Substitutions in a minibinder against a Roseibium Hpt domain-containing protein

The target is an Hpt domain-containing protein from Roseibium.

Target sequence: MVDAFDGRITELTAAFTKRLAAELDMLEKFGQELENSAADAAMFDRVCHVVHRLAGSSRVFGFGELTAPAQEVETLIANKAAPERIAEGTRQLADDIRRSISH

Starting binder sequence: SEKLEEAAEEFKKLLLSIIEEMLKFAEKHPKFVPPEDVKELKEIYQILKKSNPENADKAMQKGLKLVKKILKILKKKLKKEKQ

Folding the sequences together gives this model.
Amino acid sequence: MVDAFDGRITELTAAFTKRLAAELDMLEKFGQELENSAADAAMFDRVCHVVHRLAGSSRVFGFGELTAPAQEVETLIANKAAPERIAEGTRQLADDIRRSISH
Amino acid sequence: SEKLEEAAEEFKKLLLSIIEEMLKFAEKHPKFVPPEDVKELKEIYQILKKSNPENADKAMQKGLKLVKKILKILKKKLKKEKQ
Repeated sequence: MVDAFDGRITELTAAFTKRLAAELDMLEKFGQELENSAADAAMFDRVCHVVHRLAGSSRVFGFGELTAPAQEVETLIANKAAPERIAEGTRQLADDIRRSISH
Repeated sequence: SEKLEEAAEEFKKLLLSIIEEMLKFAEKHPKFVPPEDVKELKEIYQILKKSNPENADKAMQKGLKLVKKILKILKKKLKKEKQ
């Protein structure tokens, strides 16, 4: 019985990692859109929600190193920072996620 | 974003499934899991079932923490039974 729950937690960790990979893909697309002056309001909204959730949940799932860079991106978007600053923060967060899921 | 939505839904479904299994176990073995933890787990389950992905984050965090806590309790009891 307890061994079965350990297997389920392993599955849950894999599912969270898959979610991180999907978030990474979205963040890389966002960075490209910023460089091309193509990011629209809907994309900014989606990214803002994603980084807010990531900042709030990353520590619980064992990815606490992602909290600060996710908060940085959220703050930059909320403060309407220059696109190149948002792109830099987004690139840093993407790099951190990539490192965290590449083991 | 379709990939992200799928991954988020997959994670939520899996967590709900684990919570459901844990609640069934607690019903069968009431001495193993503190009653207040069972009550809180039930409340979280209902919130997760009703929440859209946008509003589920806090409940998922709480749910995962509680699942891990309960699993630690179960592991301690299993370790004692094997000794």

All structures and binding outcomes here are computed, not measured.

1. In the A8R+E21F+E54Q variant, the binder's predicted hold on the target is much weaker. In the binder's first helix, Ala8 only grazes target Arg19, whereas Arg8 lies against target Arg53, bringing like charges together. Binder Phe21 packs on the target's Met1, Ala4 and Phe5 but gives up Glu21's salt bridge to target Arg8. Binder loop position 54 makes no steady contact either way. Both electrostatic changes are plausible costs, and the starting design remains the template.

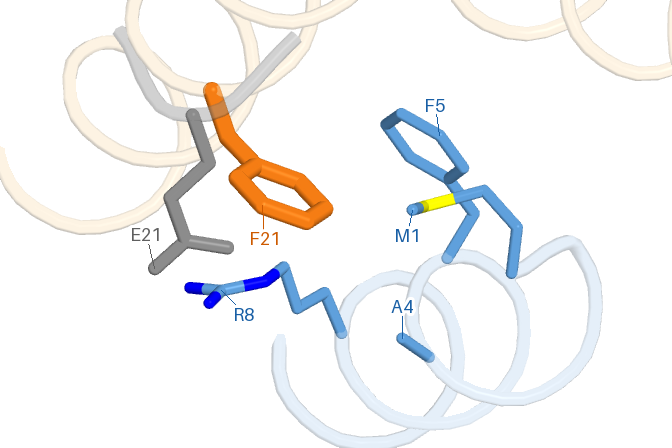
E21F beside target Met1, Ala4, Phe5 and Arg8, with the old side chain gray, the new one orange and target residues blue. In every panel, a dashed line is a polar contact in that particular model; the discussion ignores those that don't recur across predictions.

2. The prediction is that M60Q+K75N leaves binding essentially unchanged. Both positions lie in the binder's third helix. Position 60 is marginal to the interface as either Met or Gln. Asn75 loses Lys75's salt bridge to target Asp6 and only brushes target Val2, while binder Leu71 picks up target Ile9. The bridge appears dispensable here, but with no gain the template stays.

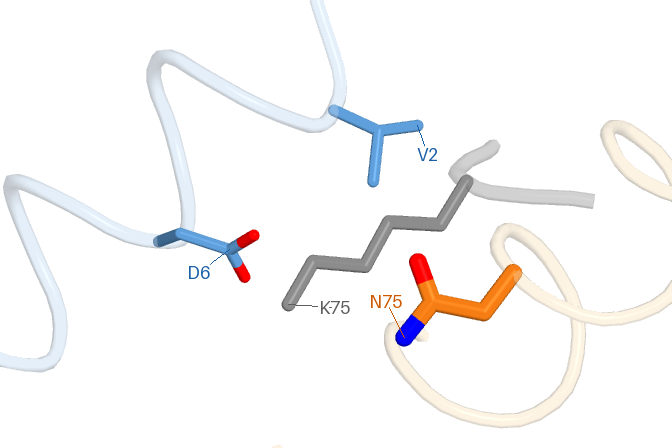
K75N near target Val2 and Asp6.

3. For the K3H+E10Y variant, the predicted affinity holds steady. The binder's first helix loses the salt bridges from Lys3 to target Asp25 and from Glu10 to target Lys18. In their place, His3 skims target Ala22 and Tyr10 packs on target Ala15. Exposed ion pairs often contribute little because water solvates the separated charges well, which may apply here. Neither substitution is kept.

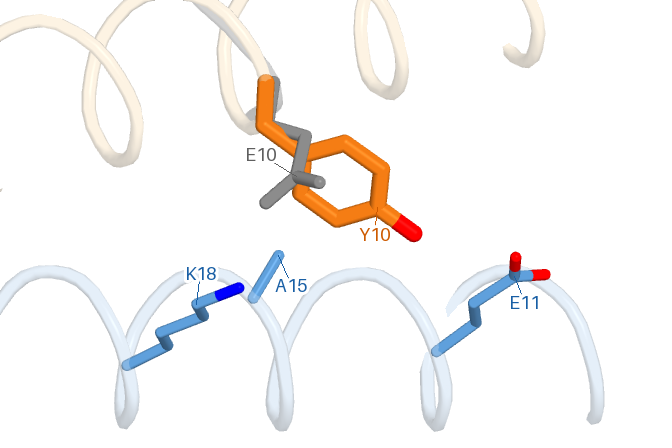
E10Y near target Glu11, Ala15 and Lys18.

4. Judged against the template, L4H+Q61Y is predicted to diminish binding. Binder Leu4 packs on target Ala22 and Glu23; the more polar His4 leaves Ala22 and reaches target Met26. In the third helix, Tyr61 keeps Gln61's contacts with target Ser57 and Val60 and adds a hydrogen bond to the backbone of target Gly56, but binder Lys65 loses Val60. A new hydrogen bond does not guarantee a net gain, and the pair is dropped.

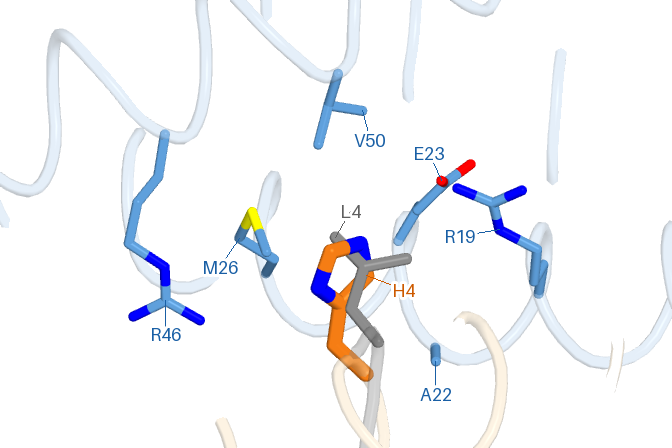
L4H among target Arg19, Ala22, Glu23 and Met26.

5. The L64Q+L71K+L74K variant is predicted to bind the target worse. It makes a nonpolar strip of the binder's third helix polar. Gln64 keeps target Val60 but loses Phe61, Lys71 lets go of target Val2 and Phe5, and Lys74 trades target Phe5 for a salt bridge with Asp6. Binder Glu21, Lys65 and Lys75 also lose packing. The new ion pair probably cannot repay so much lost hydrophobic contact, and the template is retained.

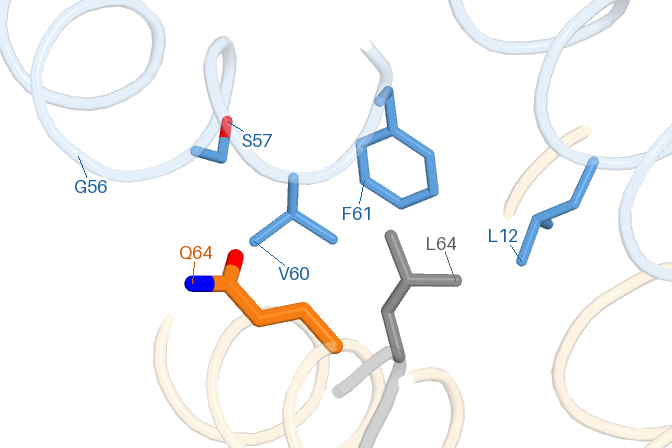
L64Q near target Leu12, Val60 and Phe61.

6. In the S17R+L64I variant, the binder's modelled hold on the target is about the same. Binder Ile64 packs on target Val60 and Phe61 just as leucine does, as suits a swap between similar hydrophobic residues. Binder Arg17 replaces Ser17's hydrogen bond to target Arg8 with packing against it. The like charges bring no evident penalty, perhaps because these flexible side chains can reach water. Neither change is adopted.

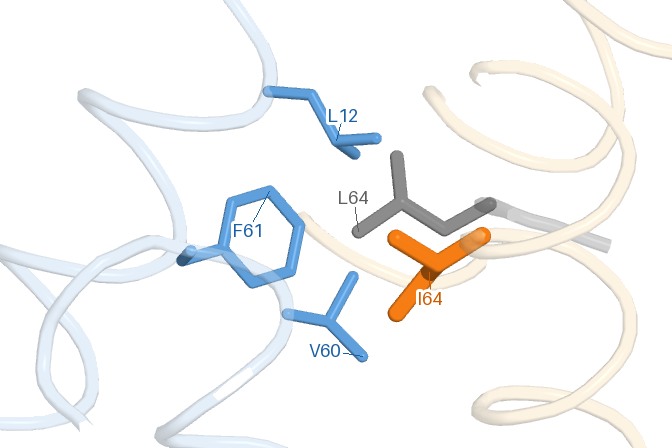
L64I beside target Leu12, Val60 and Phe61.

7. The expectation is that L14D+E21D+E54K weakens binding greatly. Binder Leu14 packs on target Glu11 and Leu12, whereas Asp14 hardly contacts the target, and binder Phe11 loses target Ala15. The shorter Asp21 still bridges to target Arg8 and packs on Phe5, while binder Lys54 gains target His49. Putting a carboxylate where leucine covers nonpolar surface is the likeliest cost, although no variant isolates it. The template stands.

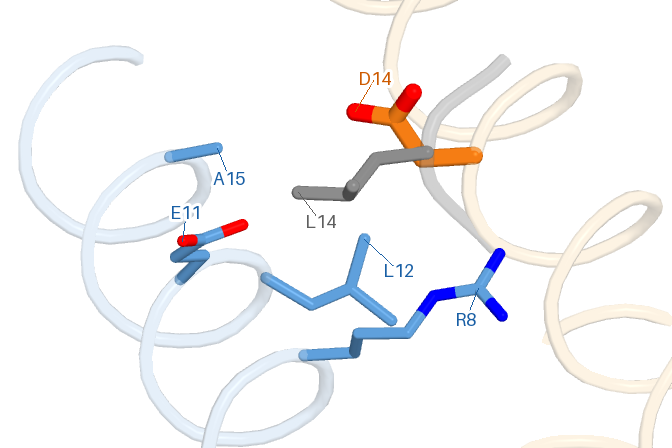
L14D near target Arg8, Glu11, Leu12 and Ala15.

8. For the L4Y+Q61Y variant, the computed affinity declines. Binder Tyr4 keeps target Glu23 and forms a hydrogen bond to target Arg53, but like histidine it leaves Ala22. Binder Tyr61 packs on target Gly56, Ser57 and Val60, this time without a hydrogen bond. Since variant 4 also contains Q61Y, the fault could lie with that tyrosine, a ring at position 4, or both. The pair is discarded.

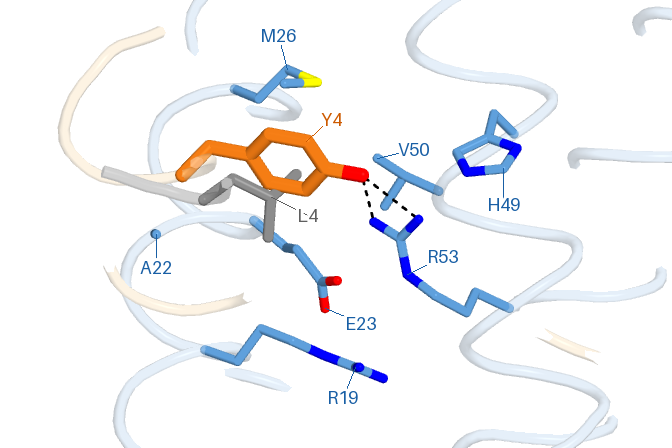
L4Y near target Ala22, Glu23 and Arg53.

9. Relative to the template, A8K+F11Y is predicted to reduce binding sharply. Binder Lys8 places a positive charge near target Arg53, echoing variant 1. Binder Phe11 sits on a hydrophobic patch formed by target Leu12, Ala15, Phe16 and Phe61; Tyr11 loses Phe16 and finds no hydrogen bond to the target for its hydroxyl. Repulsion and an unsatisfied polar group could each contribute. Neither substitution carries forward.

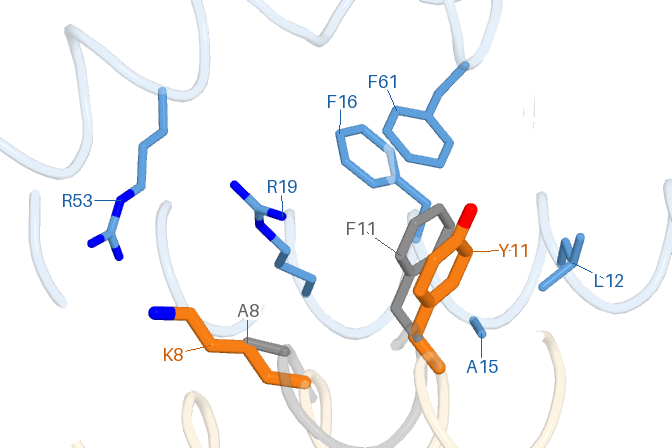
F11Y and A8K with target Leu12, Ala15, Phe16, Arg19, Arg53 and Phe61.

10. The I18F+L64F variant is predicted to bind the target better. In the binder's first helix, Phe18 keeps isoleucine's contacts with target Arg8 and Leu12 and extends to Phe5 and Ile9. From the third helix, Phe64 keeps target Val60 and Phe61 and adds Ile9 and Leu12. Nearby, binder Leu14 loses target Leu12 but gains a backbone hydrogen bond to target Arg8, and binder Glu21 slips off target Phe5. The rings converge on the same nonpolar surface and probably fill it more completely, though their shares cannot be separated. This variant becomes the template.

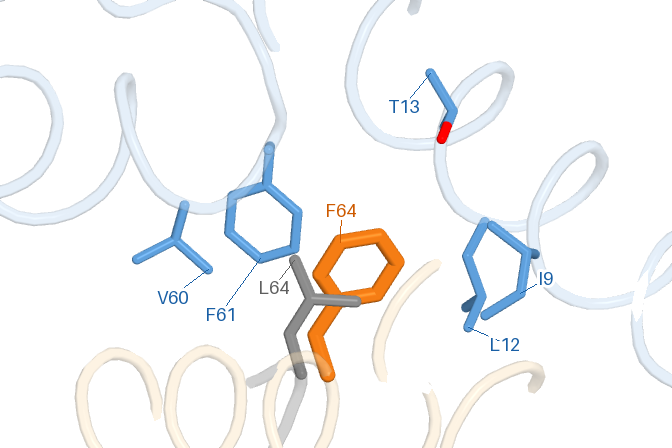
L64F among target Ile9, Leu12, Val60 and Phe61.

11. In the S17W+K68Y+L74W variant, the binder's predicted grip is far weaker. Binder Trp17 packs on target Arg8 in place of serine's hydrogen bond, Tyr68 settles on target Val60, and Trp74 reaches target Val2 as well as Phe5. Despite some added packing elsewhere, target Arg8 also loses its bonds to binder Leu14 and Glu21, and binder Leu71 loses Val2. The bulky rings may disturb the polar network around that arginine. The template keeps only I18F+L64F.

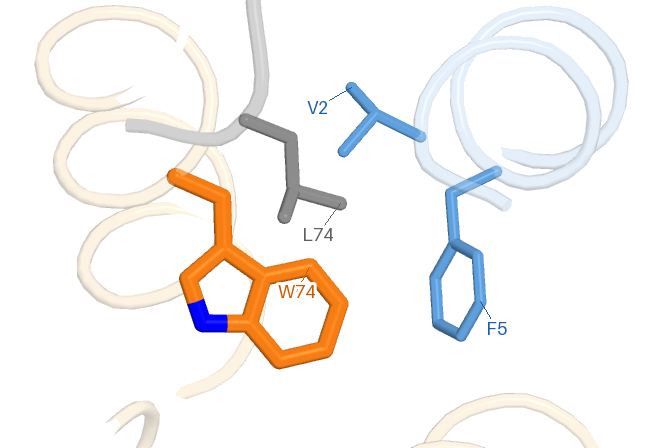
L74W beside target Val2 and Phe5.

12. The calculation suggests that L4F+A7R weakens binding. Binder Phe4 packs on target Arg19, Glu23 and Arg53, but it too leaves Ala22. Binder Arg7 touches target Lys18 and Arg19 as alanine does, now bringing a positive charge to these basic residues. Binder Glu10 loses its bridge to Lys18, while binder Asp57 gains one to Arg53. Poor ring fit or added charge could explain the decline, and both are dropped.

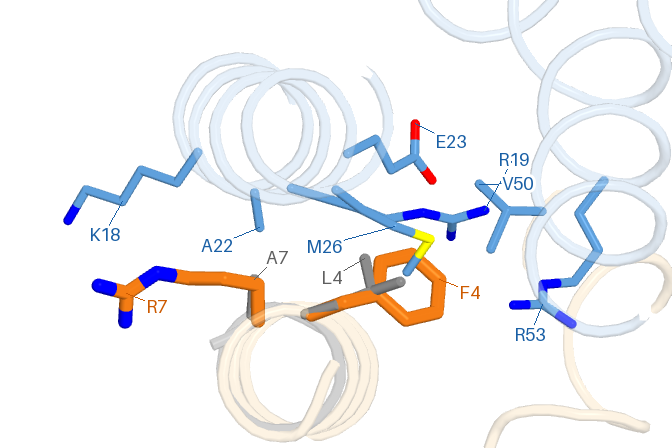
L4F and A7R near target Lys18, Arg19, Ala22, Glu23 and Arg53.

13. For the E21W+Q61Y+L78V variant, the predicted affinity falls steeply. Binder Trp21 packs on target Ala4, Phe5 and Arg8 but cannot form glutamate's salt bridge, and binder Leu14 loses its backbone hydrogen bond to the same arginine. Binder Tyr61 merely retains target Ser57. The shorter Val78 scarcely reaches target Val2, which binder Leu71 also loses. Loosening around both Arg8 and Val2 may be responsible. The template is unchanged.

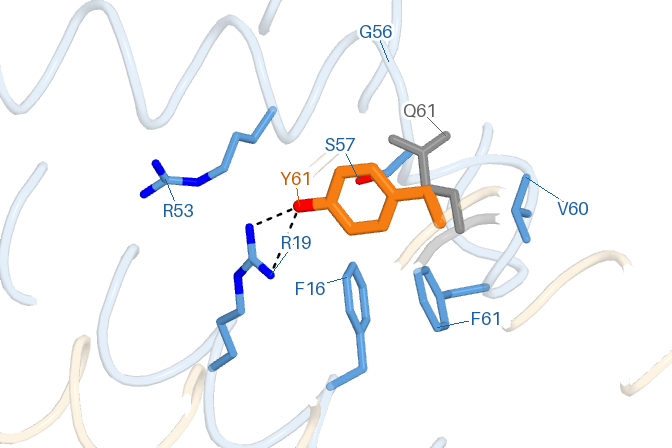
Q61Y near target Gly56, Ser57, Val60 and Phe61.

14. Compared with the template, L4K+L14Y+K65R is expected to confer poorer binding. Binder Lys4 exchanges target Ala22 for Met26 and brings its charge close to target Arg53. Binder Tyr14 preserves leucine's contacts and adds target Ala15, while Arg65 rests on target Val60 as lysine does. With contacts otherwise largely kept or gained, position 4 is the most plausible source of the decline. None of these substitutions is retained.

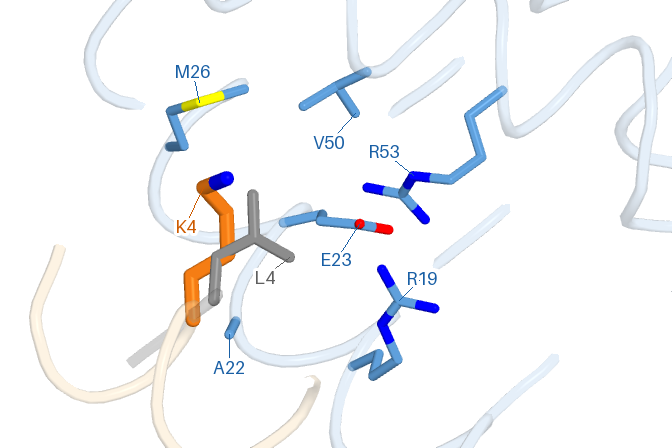
L4K among target Ala22, Glu23, Met26 and Arg53.

15. The L4I+A8M+D57N variant is predicted to bind the target more tightly. Binder Ile4 reaches target Met26 while keeping Glu23 and, unlike the earlier replacements, Ala22. Where Ala8 makes no steady contact, binder Met8 packs on target Arg19 and Arg53; a long, neutral side chain can lie along arginine without repelling it. In the third helix, Asn57 turns aspartate's salt bridge to Arg19 into a hydrogen bond and stays on Arg53. Added packing probably drives the gain, though no substitution is tested alone. All three join the template.

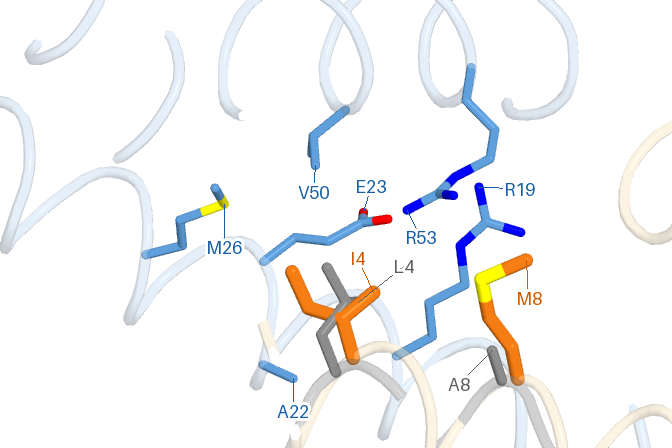
L4I and A8M with target Arg19, Ala22, Glu23, Met26 and Arg53.

16. In the L71N+L74M variant, the binder's computed hold is little changed. Binder Asn71 loses target Val2 but keeps Phe5, adds Ile9 and forms a hydrogen bond to Asp6. Binder Met74 covers both Val2 and Phe5, possibly compensating. Unlike the lysines of variant 5, these neutral residues maintain packing on Phe5. The template stays as it is.

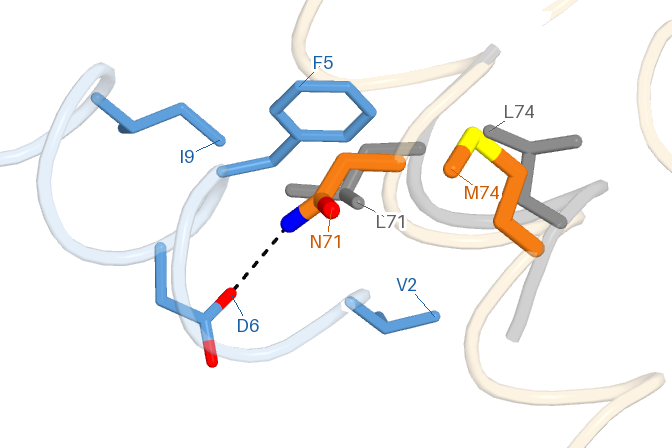
L71N and L74M near target Val2, Phe5, Asp6 and Ile9.

17. The prediction is that E2K+Q61A+L71V leaves binding about where it is. Binder position 2 has no steady target contact with either charge. Ala61 loses target Ser57 but keeps Phe61, and Val71 trades target Val2 and Asp6 for Ile9 while staying on Phe5. New hydrogen bonds from binder Asn57 to target Ser57 and from binder Lys68 to the target Val60 backbone may offset the losses. These substitutions are not adopted.

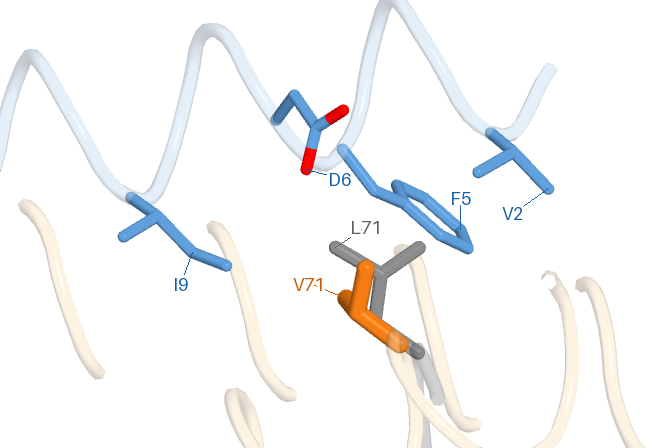
L71V near target Val2, Phe5, Asp6 and Ile9.

The best design overall is variant 15, carrying L4I+A8M+I18F+D57N+L64F. It is predicted to bind far better than the starting design, and its interface is modelled with confidence.

Final binder sequence: SEKIEEAMEEFKKLLLSFIEEMLKFAEKHPKFVPPEDVKELKEIYQILKKSNPENANKAMQKGFKLVKKILKILKKKLKKEKQ

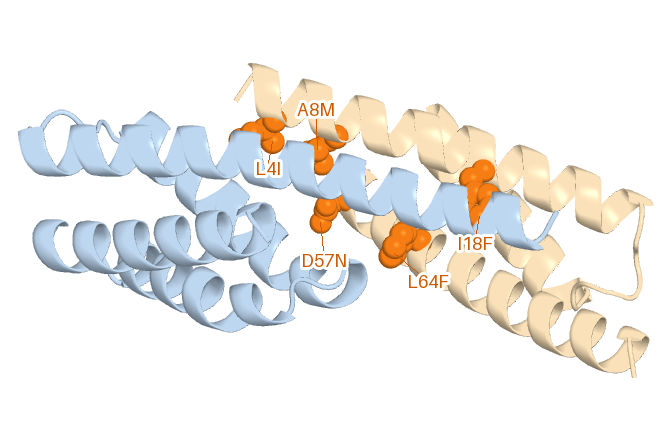
The final complex, with the target pale blue, the binder pale orange and side chains that differ from the start as orange spheres.

The predictions favor a binder whose first and third helices cover the target's nonpolar surface at Phe5, Ile9, Leu12, Phe16, Val60 and Phe61. Phenylalanines at binder positions 11, 18 and 64 form the center, flanked by Leu14, Leu15 and Met22. Neutral side chains at binder positions 71 and 74 maintain contact with target Phe5, with some latitude in shape, and Leu78 covers target Val2. Because every variant combines substitutions, preferences at single positions remain inferences.

Around that center, the predictions favor an aliphatic residue at binder position 4, such as isoleucine, that stays on target Ala22, and neutral Met8 and Asn57 against target Arg19 and Arg53. They also favor keeping binder Glu21 paired with target Arg8, although a salt bridge there does not rescue the Asp21 variant. The salt bridges from binder positions 3, 10 and 75 appear less important.

Among binder substitutions, the predictions disfavor positive charge at positions 4, 7 and 8, near the target's basic residues; rings at positions 4 and 21; tyrosine at 11, 14 or 61; and tryptophan at 17 and 74. They likewise disfavor Asp14, Gln64 and lysines at 71 and 74, which bring polar groups to the surface that hydrophobic side chains otherwise cover.